Client: The target is trans-L-3-hydroxyproline dehydratase from a jawed vertebrate, possibly a single domain: MGASQEATQRQAAAPKHAPVRCCSASEETLSCGSHHRPDVIVDVLGFGKIKVDIGYGGAFYAYVSANKFGLDVCSSKTRDLVDAASAVTEAVKAQVKLHHPDSEDLAFLYGTILTDGNDAFSEEPTANICVFADAQVDRSPTGSGVTGRIALQYHKGLIQLNQTRTFKSGTTDSLFTGKAVKETICGDFKAVTVEVSGQAYYTGTAHFVFENEDMLKNGFFLK

The starting binder is a 124-residue nanobody: EVQLVESGGGVVQPGGSLRLSCAASGFTVSNTTMYWYRQAAGIERELIASIFRGGSTYYVDSVKGRFTISRDNSENTMYLQMNSLRAEDTGLYYCTARVFEGDSYYSASGVDYWGQGTLVTVSS

The two are predicted to dock like this:
């Protein structure tokens, strides 16, 4: 029974953006999320043994609270948050073997999401910062990151199906919502279908060369 | 070549103070995350404090409120001010730095450098 492929994620990820974008439009996606490796202990240089969760929502991320590093995702300097997240990424890559049911080429850690530690359900947004690839900071809460985090929270019994949770970027305050809508199987892993909604920003033809500031660019935000 | 040289260790009575220094060469202290580790006899080396490039600091619970990590960019030196010393603070203190080449955090993964250590003895 092991080779079941979750087709919902691929079909939900297929919407192409041919039409004109709208500044007030919400983007909704359905993706398969899995709690792959919760509660993994890694030895992080400069911080000792740190417990992280590894989740999948289209990419593998390590999840850990920034307070383990004496940092706050909303108020600490981005440079320091990036350094802590990068140390976690390197530790996980060196110490944890990942498995992807569809391909070993996809079995790699894409990045680390530092959280505010608020994993139990609350009406208040939970904040995070995603540091991926070459230490780039996502300007959004990161849709695949939200997907994986919802799957982790559901696995741990911290949220229920159809319970909507709000996620906030620690750097931009932008908001996504995430909701586990049903149980499913992703490869060999128990998983959930996750609906993620966020706002799309209008970037039209005259896109505001003067209004199109750093928050719309990819890359580092240094405070 | 990168070098880290600790100094300031010595013998002190409980309740006393010491200031450790870590003189760096081959890189700029303000451009790296730096750490203090300690090793007591028969025990694994343990982290005690860190200072990030942006100036944020981290302390393990056993030293919070008693130890202060800082750096002086003009002297290219990191410090550890240790107050209210206890017998369990006895050990060999190392400074450590992760030094990156260029601006990329991932392309080189950083290289970790260790000093030789300076001994702190808190005698009852």
């Amino acid at each position: 029974m092991g080779a079941s492929q979750e087709a919902t994620q691929r079909q939900a990820a297929a919407p192409k953006h041919a039409p004109v974008r709208c500044c007030s439009a919400s983007e909704e996606t359905l993706s398969c999320g899995s709690h792959h490796r919760p509660d993994v202990i890694v030895d992080v240089l400069g911080f000792g043994k740190i417990k992280v969760d590894i989740g999948y929502g289209g990419a593998f991320y390590a999840y850990v609270s920034a307070n383990k590093f004496g940092l706050d995702v909303c108020s600490s300097k981005t440079r320091d948050l990036v350094d802590a997240a990068s140390a976690v990424t390197e530790a996980v890559k060196a110490q944890v073997k990942l498995h992807h049911p569809d391909s070993e080429d996809l079995a790699f850690l894409y990045g680390t999401i530092l959280t505010d530690g608020n994993d139990a359900f609350s009406e208040e947004p939970t904040a995070n910062i995603c540091v991926f690839a070459d230490a780039q900071v996502d300007r959004s809460p990161t849709g695949s990151g939200v997907t994986g985090r919802i799957a982790l929270q559901y696995h741990k019994g911290l949220i229920q199906l159809n319970q909507t949770r709000t996620f906030k970027s620690g750097t931009t305050d932008s908001l996504f919502t995430g909701k586990a809508v049903k149980e499913t199987i992703c490869g060999d892993f128990k998983a959930v279908t996750v609906e993620v909604s966020g706002q799309a920003y209008y970037t039209g033809t005259a896109h505001f060369v003067f209004e199109n500031e750093d928050m719309l660019k990819n890359g580092f935000f240094l405070k | 070549e990168v070098q880290l040289v600790e100094s300031g260790g010595g013998v002190v009575q409980p309740g006393g103070s010491l200031r450790l220094s870590c003189a760096a060469s081959g890189f700029t202290v303000s451009n790296t995350t730096m750490y203090w580790y300690r090793q007591a006899a028969g025990i694994e080396r343990e982290l005690i404090a860190s200072i990030f490039r942006g100036g944020s600091t981290y302390y393990v619970d056993s030293v919070k409120g008693r130890f202060t990590i800082s750096r002086d960019n003009s002297e290219n030196t990191m410090y550890l001010q240790m107050n209210s010393l206890r017998a369990e603070d006895t050990g060999l203190y190392y400074c450590t730095a992760r030094v990156f080449e260029g601006d990329s955090y991932y392309s080189a993964s950083g290289v970790d450098y260790w000093g030789q250590g300076t001994l702190v003895t808190v005698s009852s």

How does it sit?

Consultant: All structures and binding verdicts here come from computation, not experiment. Numbering runs sequentially along each chain. The nanobody's Tyr35, Tyr37, Leu47 and Ser50 gather around target Gly46 and Phe47. CDR2 lies against the target helix carrying Arg79, Asp80 and Asp83, while CDR3 reaches target Leu45, Val82, Thr89 and Ala133 through Ala135.

Client: The first round is R53K+Y105K. Arg53 touches target Arg79 and forms a salt bridge with Asp83; Tyr105 rests on target Val82 and Ala135.

Consultant: The pair is predicted to bind far worse, so the start remains the working design. No reliable placement emerges, leaving neither swap individually to blame.

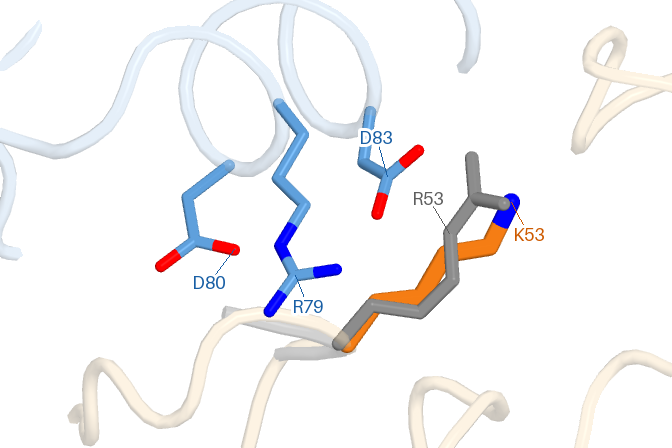
R53K near target Arg79, Asp80 and Asp83, with the old side chain gray, the new one orange and target residues blue. The close-ups each come from a single predicted structure, whose polar contacts are dashed; the text goes by what most predictions agree on, which may be fewer bonds.

Client: What about T33V+F52Y+Y105L+D112Q? Thr33 hydrogen-bonds to target Asp83, and Phe52 sits among target Phe47, Leu71, Asp80, Asp83 and Ala84. Tyr105 meets target Val82 and Ala135, and Asp112 target Leu45.

Consultant: This outperforms the start in silico and becomes the working design. Tyr52 keeps most of the ring's contacts and hydrogen-bonds to the target's Phe69 backbone. Val33, Leu105 and Gln112 touch target Asp83, Arg79 and Leu45, respectively. The added hydroxyl may anchor CDR2, but the swaps share the credit.

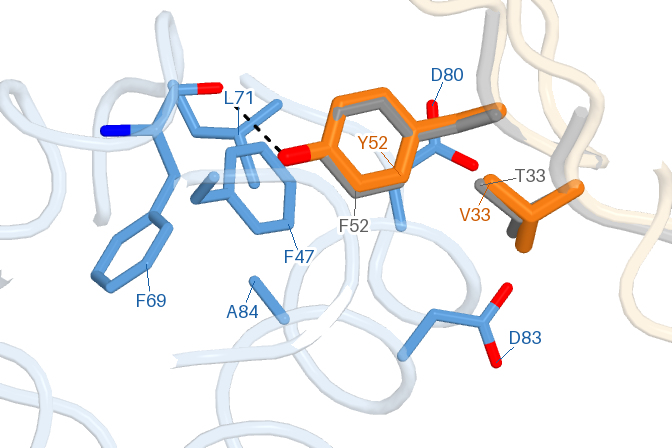
F52Y+T33V among target Phe47, Phe69, Leu71, Asp80 and Asp83.

Client: And Y58S+R98T? Tyr58 starts out against target Phe47 and Phe69, while Arg98 now only grazes target Ala87 and Glu90.

Consultant: It is predicted to bind far more tightly, and both swaps carry forward. Ser58 meets target Gly70, and Thr98 brushes target Leu45 and Gly46. Binder Tyr106 gains target Asp134, while binder Leu47 leaves target Gly46. Smaller side chains may let the surfaces settle together.

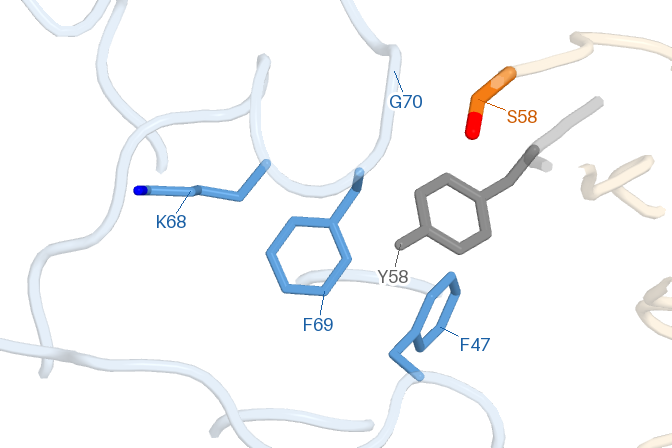
Y58S beside target Phe47, Lys68, Phe69 and Gly70.

Client: Next is G55M+S58T. Gly55 skims target Asp80, and Ser58 touches target Gly70.

Consultant: That underperforms badly in silico, with no dependable pose, and is dropped. Methionine might crowd the CDR2 turn or restrict its backbone, though this round cannot separate the swaps.

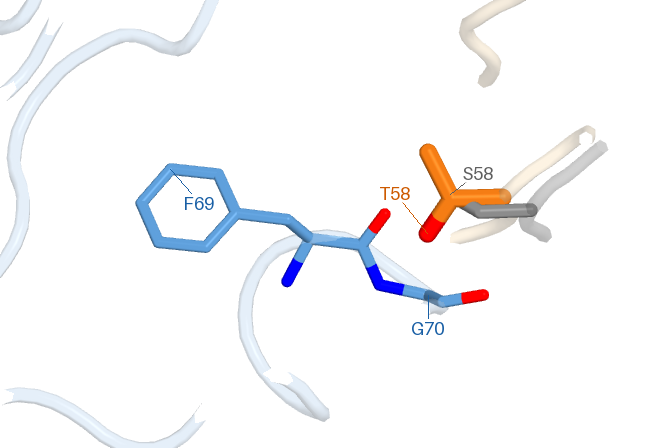
S58T beside target Phe69 and Gly70.

Client: How about Y35W+R53K? Tyr35 lies on target Gly46 and Phe47. Arg53 pairs with target Asp83 while touching the similarly charged Arg79.

Consultant: Predicted binding is far weaker, so neither stays. Trp35 keeps those neighbors and hydrogen-bonds to the target's Gly46 backbone. Lys53 retains the salt bridge, and its backbone bonds to target Arg79. Binder Tyr106 gains target Ser86, while binder Val33 loses target Asp83. These contacts don't explain so large a decline.

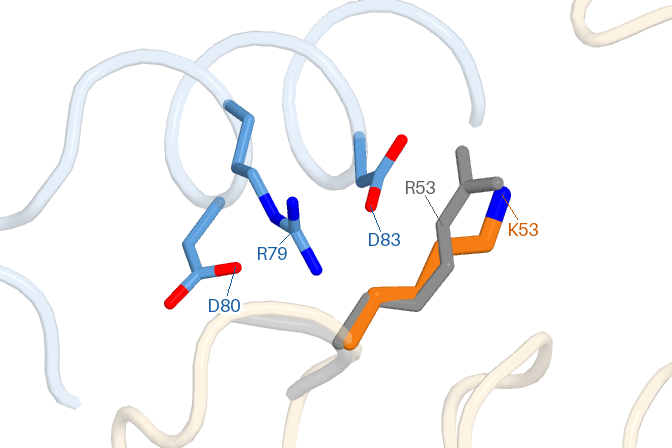
R53K with target Arg79, Asp80 and Asp83.

Client: Then Y35T+Y52I+S56W+F100K? Tyr35 covers target Gly46 and Phe47; Tyr52 engages target Phe47, Phe69, Leu71 and Asp80. Ser56 hydrogen-bonds to target Asp80 through backbone and side chain, and Phe100 grazes target Asp83.

Consultant: The variant is predicted to bind much worse and is set aside. It has no trustworthy placement. Removing aromatic packing together with a hydroxyl suited to aspartate plausibly undermines the interface.

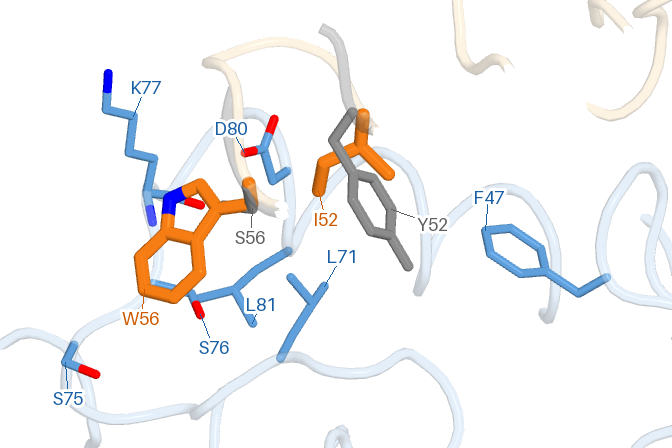
S56W+Y52I laid onto the earlier design's pose, near target Phe47, Leu71, Lys77 and Asp80.

Client: What does Y106S do alone? Tyr106 leans on target Asp134.

Consultant: It underperforms in silico, so tyrosine stays. Ser106 makes only faint contact with target Ala135, suggesting that it cannot replace the ring's packing.

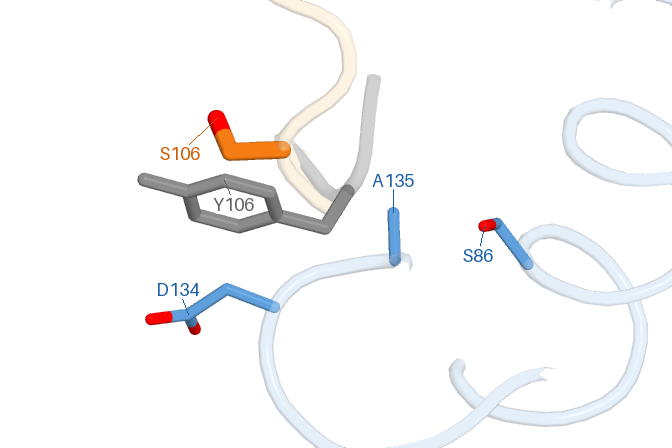
Y106S near target Ser86, Asp134 and Ala135.

Client: And Y106N+S107G? Tyr106 has that same contact, and Ser107 skims target Glu90.

Consultant: Predicted binding is about unchanged, and the working design stands. Asn106 brushes target Glu90 and Asp134, and Gly107 grazes target Glu90. The ring thus seems dispensable in this combination; perhaps asparagine fits better than serine, or glycine's flexibility compensates.

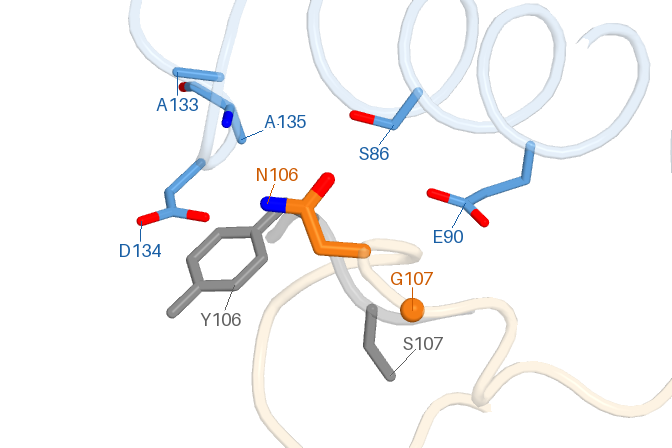
Y106N+S107G near target Ser86, Glu90 and Asp134.

Client: L105Y restores the starting residue. Leu105 currently rests against target Arg79.

Consultant: This is predicted to bind better and joins the working design. Tyr105 lies against target Asp83, and binder Tyr106 shifts from target Asp134 to Ser86. The broad ring probably helps seat CDR3 along the helix. The earlier gain involving Y105L may therefore have come despite that swap.

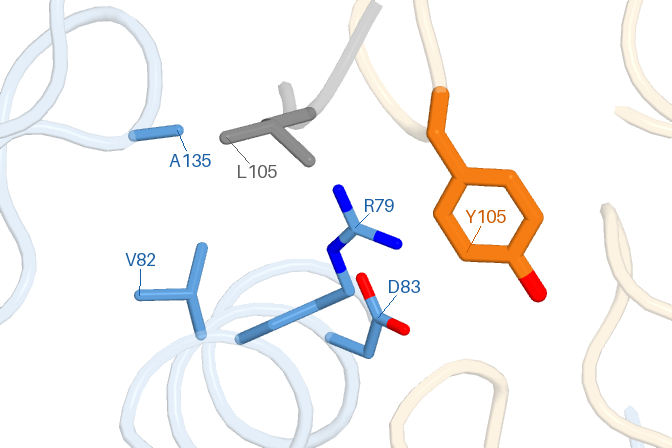
L105Y among target Arg79, Val82, Asp83 and Ala135.

Client: Consider V33N+G54Y+T98L+G110W. Val33 grazes target Phe47 and Asp83, and Gly54's backbone hydrogen-bonds to target Lys77 and Asp80. Thr98 touches target Leu45, as Gly110 does faintly.

Consultant: In silico it underperforms by a wide margin, and nothing is kept. Its placement is uncertain. Bulky rings replacing glycines could distort the loops, including the turn that holds target Asp80.

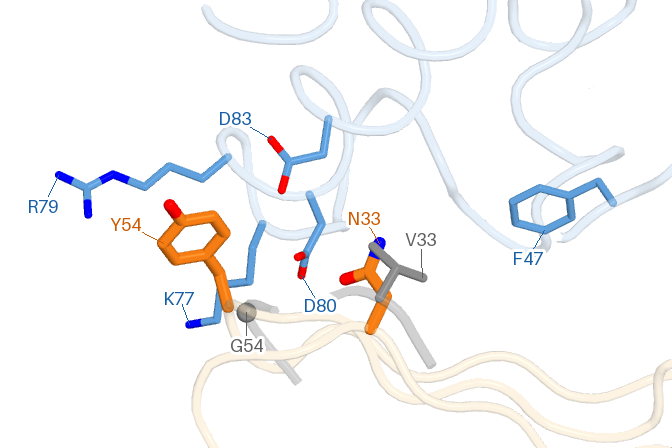
G54Y+V33N near target Phe47, Lys77, Asp80 and Asp83.

Client: What of V111M+Q112H? Val111 brushes target Leu45, and Gln112 now hydrogen-bonds to the target's Gly46 backbone.

Consultant: The prediction is essentially level, so neither is adopted. Met111 still only skims target Leu45, His112 rests on target Leu45 and Gly46, and binder Tyr106 regains target Asp134. Added packing may offset the lost hydrogen bond.

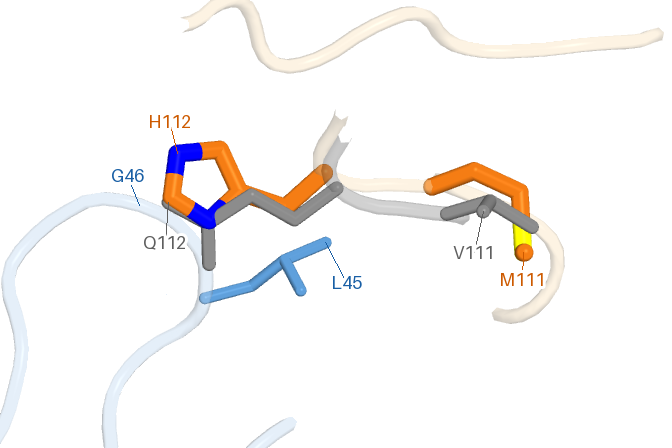
Q112H+V111M beside target Leu45 and Gly46.

Client: Now Y106N by itself, with Tyr106 lying across target Asp83, Ser86 and Ala87?

Consultant: It is predicted to bind more weakly, so Tyr106 remains. Asn106 just reaches target Asp134, and the helix contacts vanish. The earlier neutral result had Leu105 and Gly107 in the binder, so the ring's value seems to depend on its neighbors.

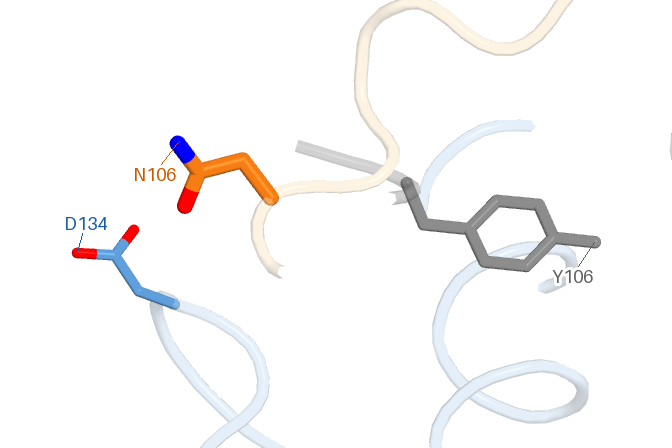
Y106N near target Asp134, with the old binder laid onto the new pose.

Client: How does Y35K+G54N+Y106F+G110E fare? Tyr35 covers target Gly46 and Phe47, Gly54 bonds to target Lys77 and Asp80, Tyr106 lines the helix, and Gly110 grazes target Leu45.

Consultant: It is predicted to bind far worse and is discarded. With no credible pose, I can only suspect the new charges near a nonpolar patch, or the loss of Gly54.

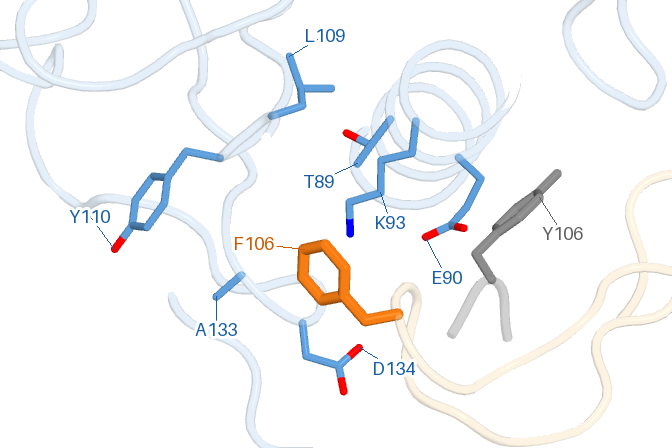
Y106F laid onto the earlier design's pose, near target Thr89, Glu90, Ala133 and Asp134.

Client: And V33W+T98R+S109G+V111A? Val33 skims target Phe47 and Asp83. Thr98 touches target Leu45, Val111 brushes it, and Ser109 has no consistent partner.

Consultant: Much weaker binding is predicted, so the working design holds. Trp33 contacts target Phe47, Asp83 and Ala87. Arg98 keeps target Leu45 and forms a salt bridge with target Glu90, which Gly109 grazes; Ala111 has no lasting contact. However, binder Tyr105, Tyr106 and Gln112 lose their holds on target Asp83, Ser86 and Gly46, respectively. The added bulk may displace CDR3.

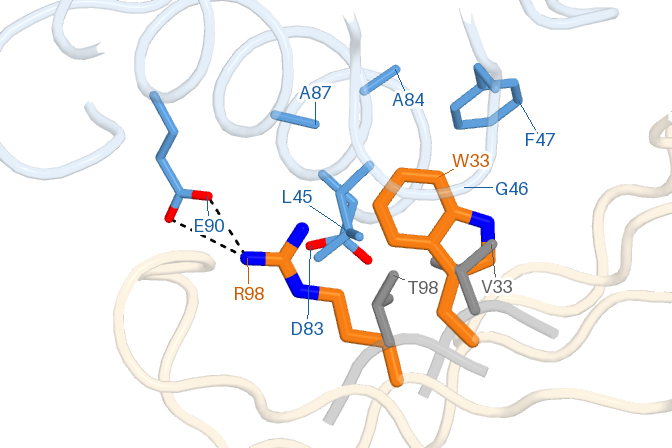
V33W+T98R among target Leu45, Phe47, Asp83, Ala87 and Glu90.

Client: What about S58T alone? Ser58 sits against target Gly70.

Consultant: It is predicted to bind about equally well, and serine stays. Thr58 keeps the same contact, so its extra methyl seems tolerated. That points to G55M, alone or in combination, as the trouble in G55M+S58T.

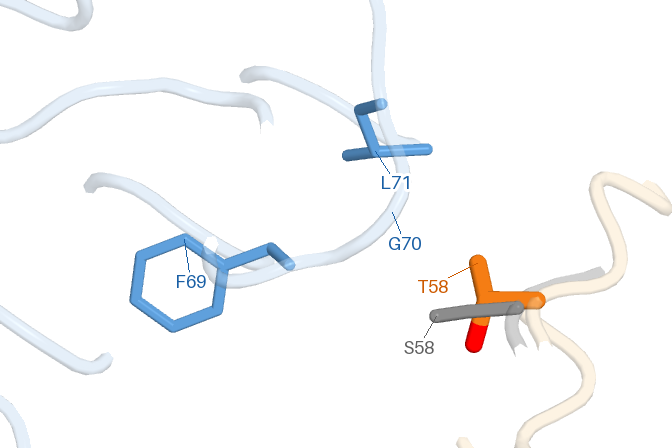
S58T beside target Phe69, Gly70 and Leu71.

Client: Which design comes out best?

Consultant: The one carrying T33V+F52Y+Y58S+R98T+D112Q, with a confidently modelled interface and far better predicted binding than the start: EVQLVESGGGVVQPGGSLRLSCAASGFTVSNTVMYWYRQAAGIERELIASIYRGGSTSYVDSVKGRFTISRDNSENTMYLQMNSLRAEDTGLYYCTATVFEGDSYYSASGVQYWGQGTLVTVSS

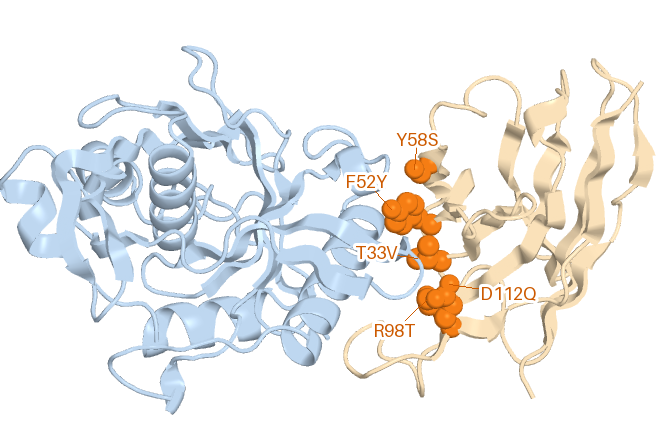
The whole final complex, with the target pale blue, the binder pale orange and side chains that differ from the start as orange spheres.

Client: So what does this target want from a binder?

Consultant: The predictions favor a CDR2 matched to the target's acidic helix: Gly54 and Ser56 hydrogen-bonding to target Asp80, and Arg53 pairing with target Asp83. Binder Tyr52 supplies a ring for target Phe47 and Leu71, plus a hydroxyl for the Phe69 backbone. Serine or threonine suits binder position 58.

Around target Leu45 through Phe47, they favor packing from binder Tyr35, Leu47 and a compact Thr98. Binder Tyr37 and Gln112 hydrogen-bond to the target backbone there, though histidine appears tolerable at 112. Tyrosines at binder positions 105 and 106 cover the helix, and both have support from single swaps.

They disfavor shrinking Tyr106 alone. More tentatively, since these swaps came in groups, avoid replacing binder Gly54, Gly55, Gly110, Tyr35 or Arg53, or adding bulk at 33, 56 and 98. A new salt bridge or hydrogen bond need not improve predicted binding when other contacts give way.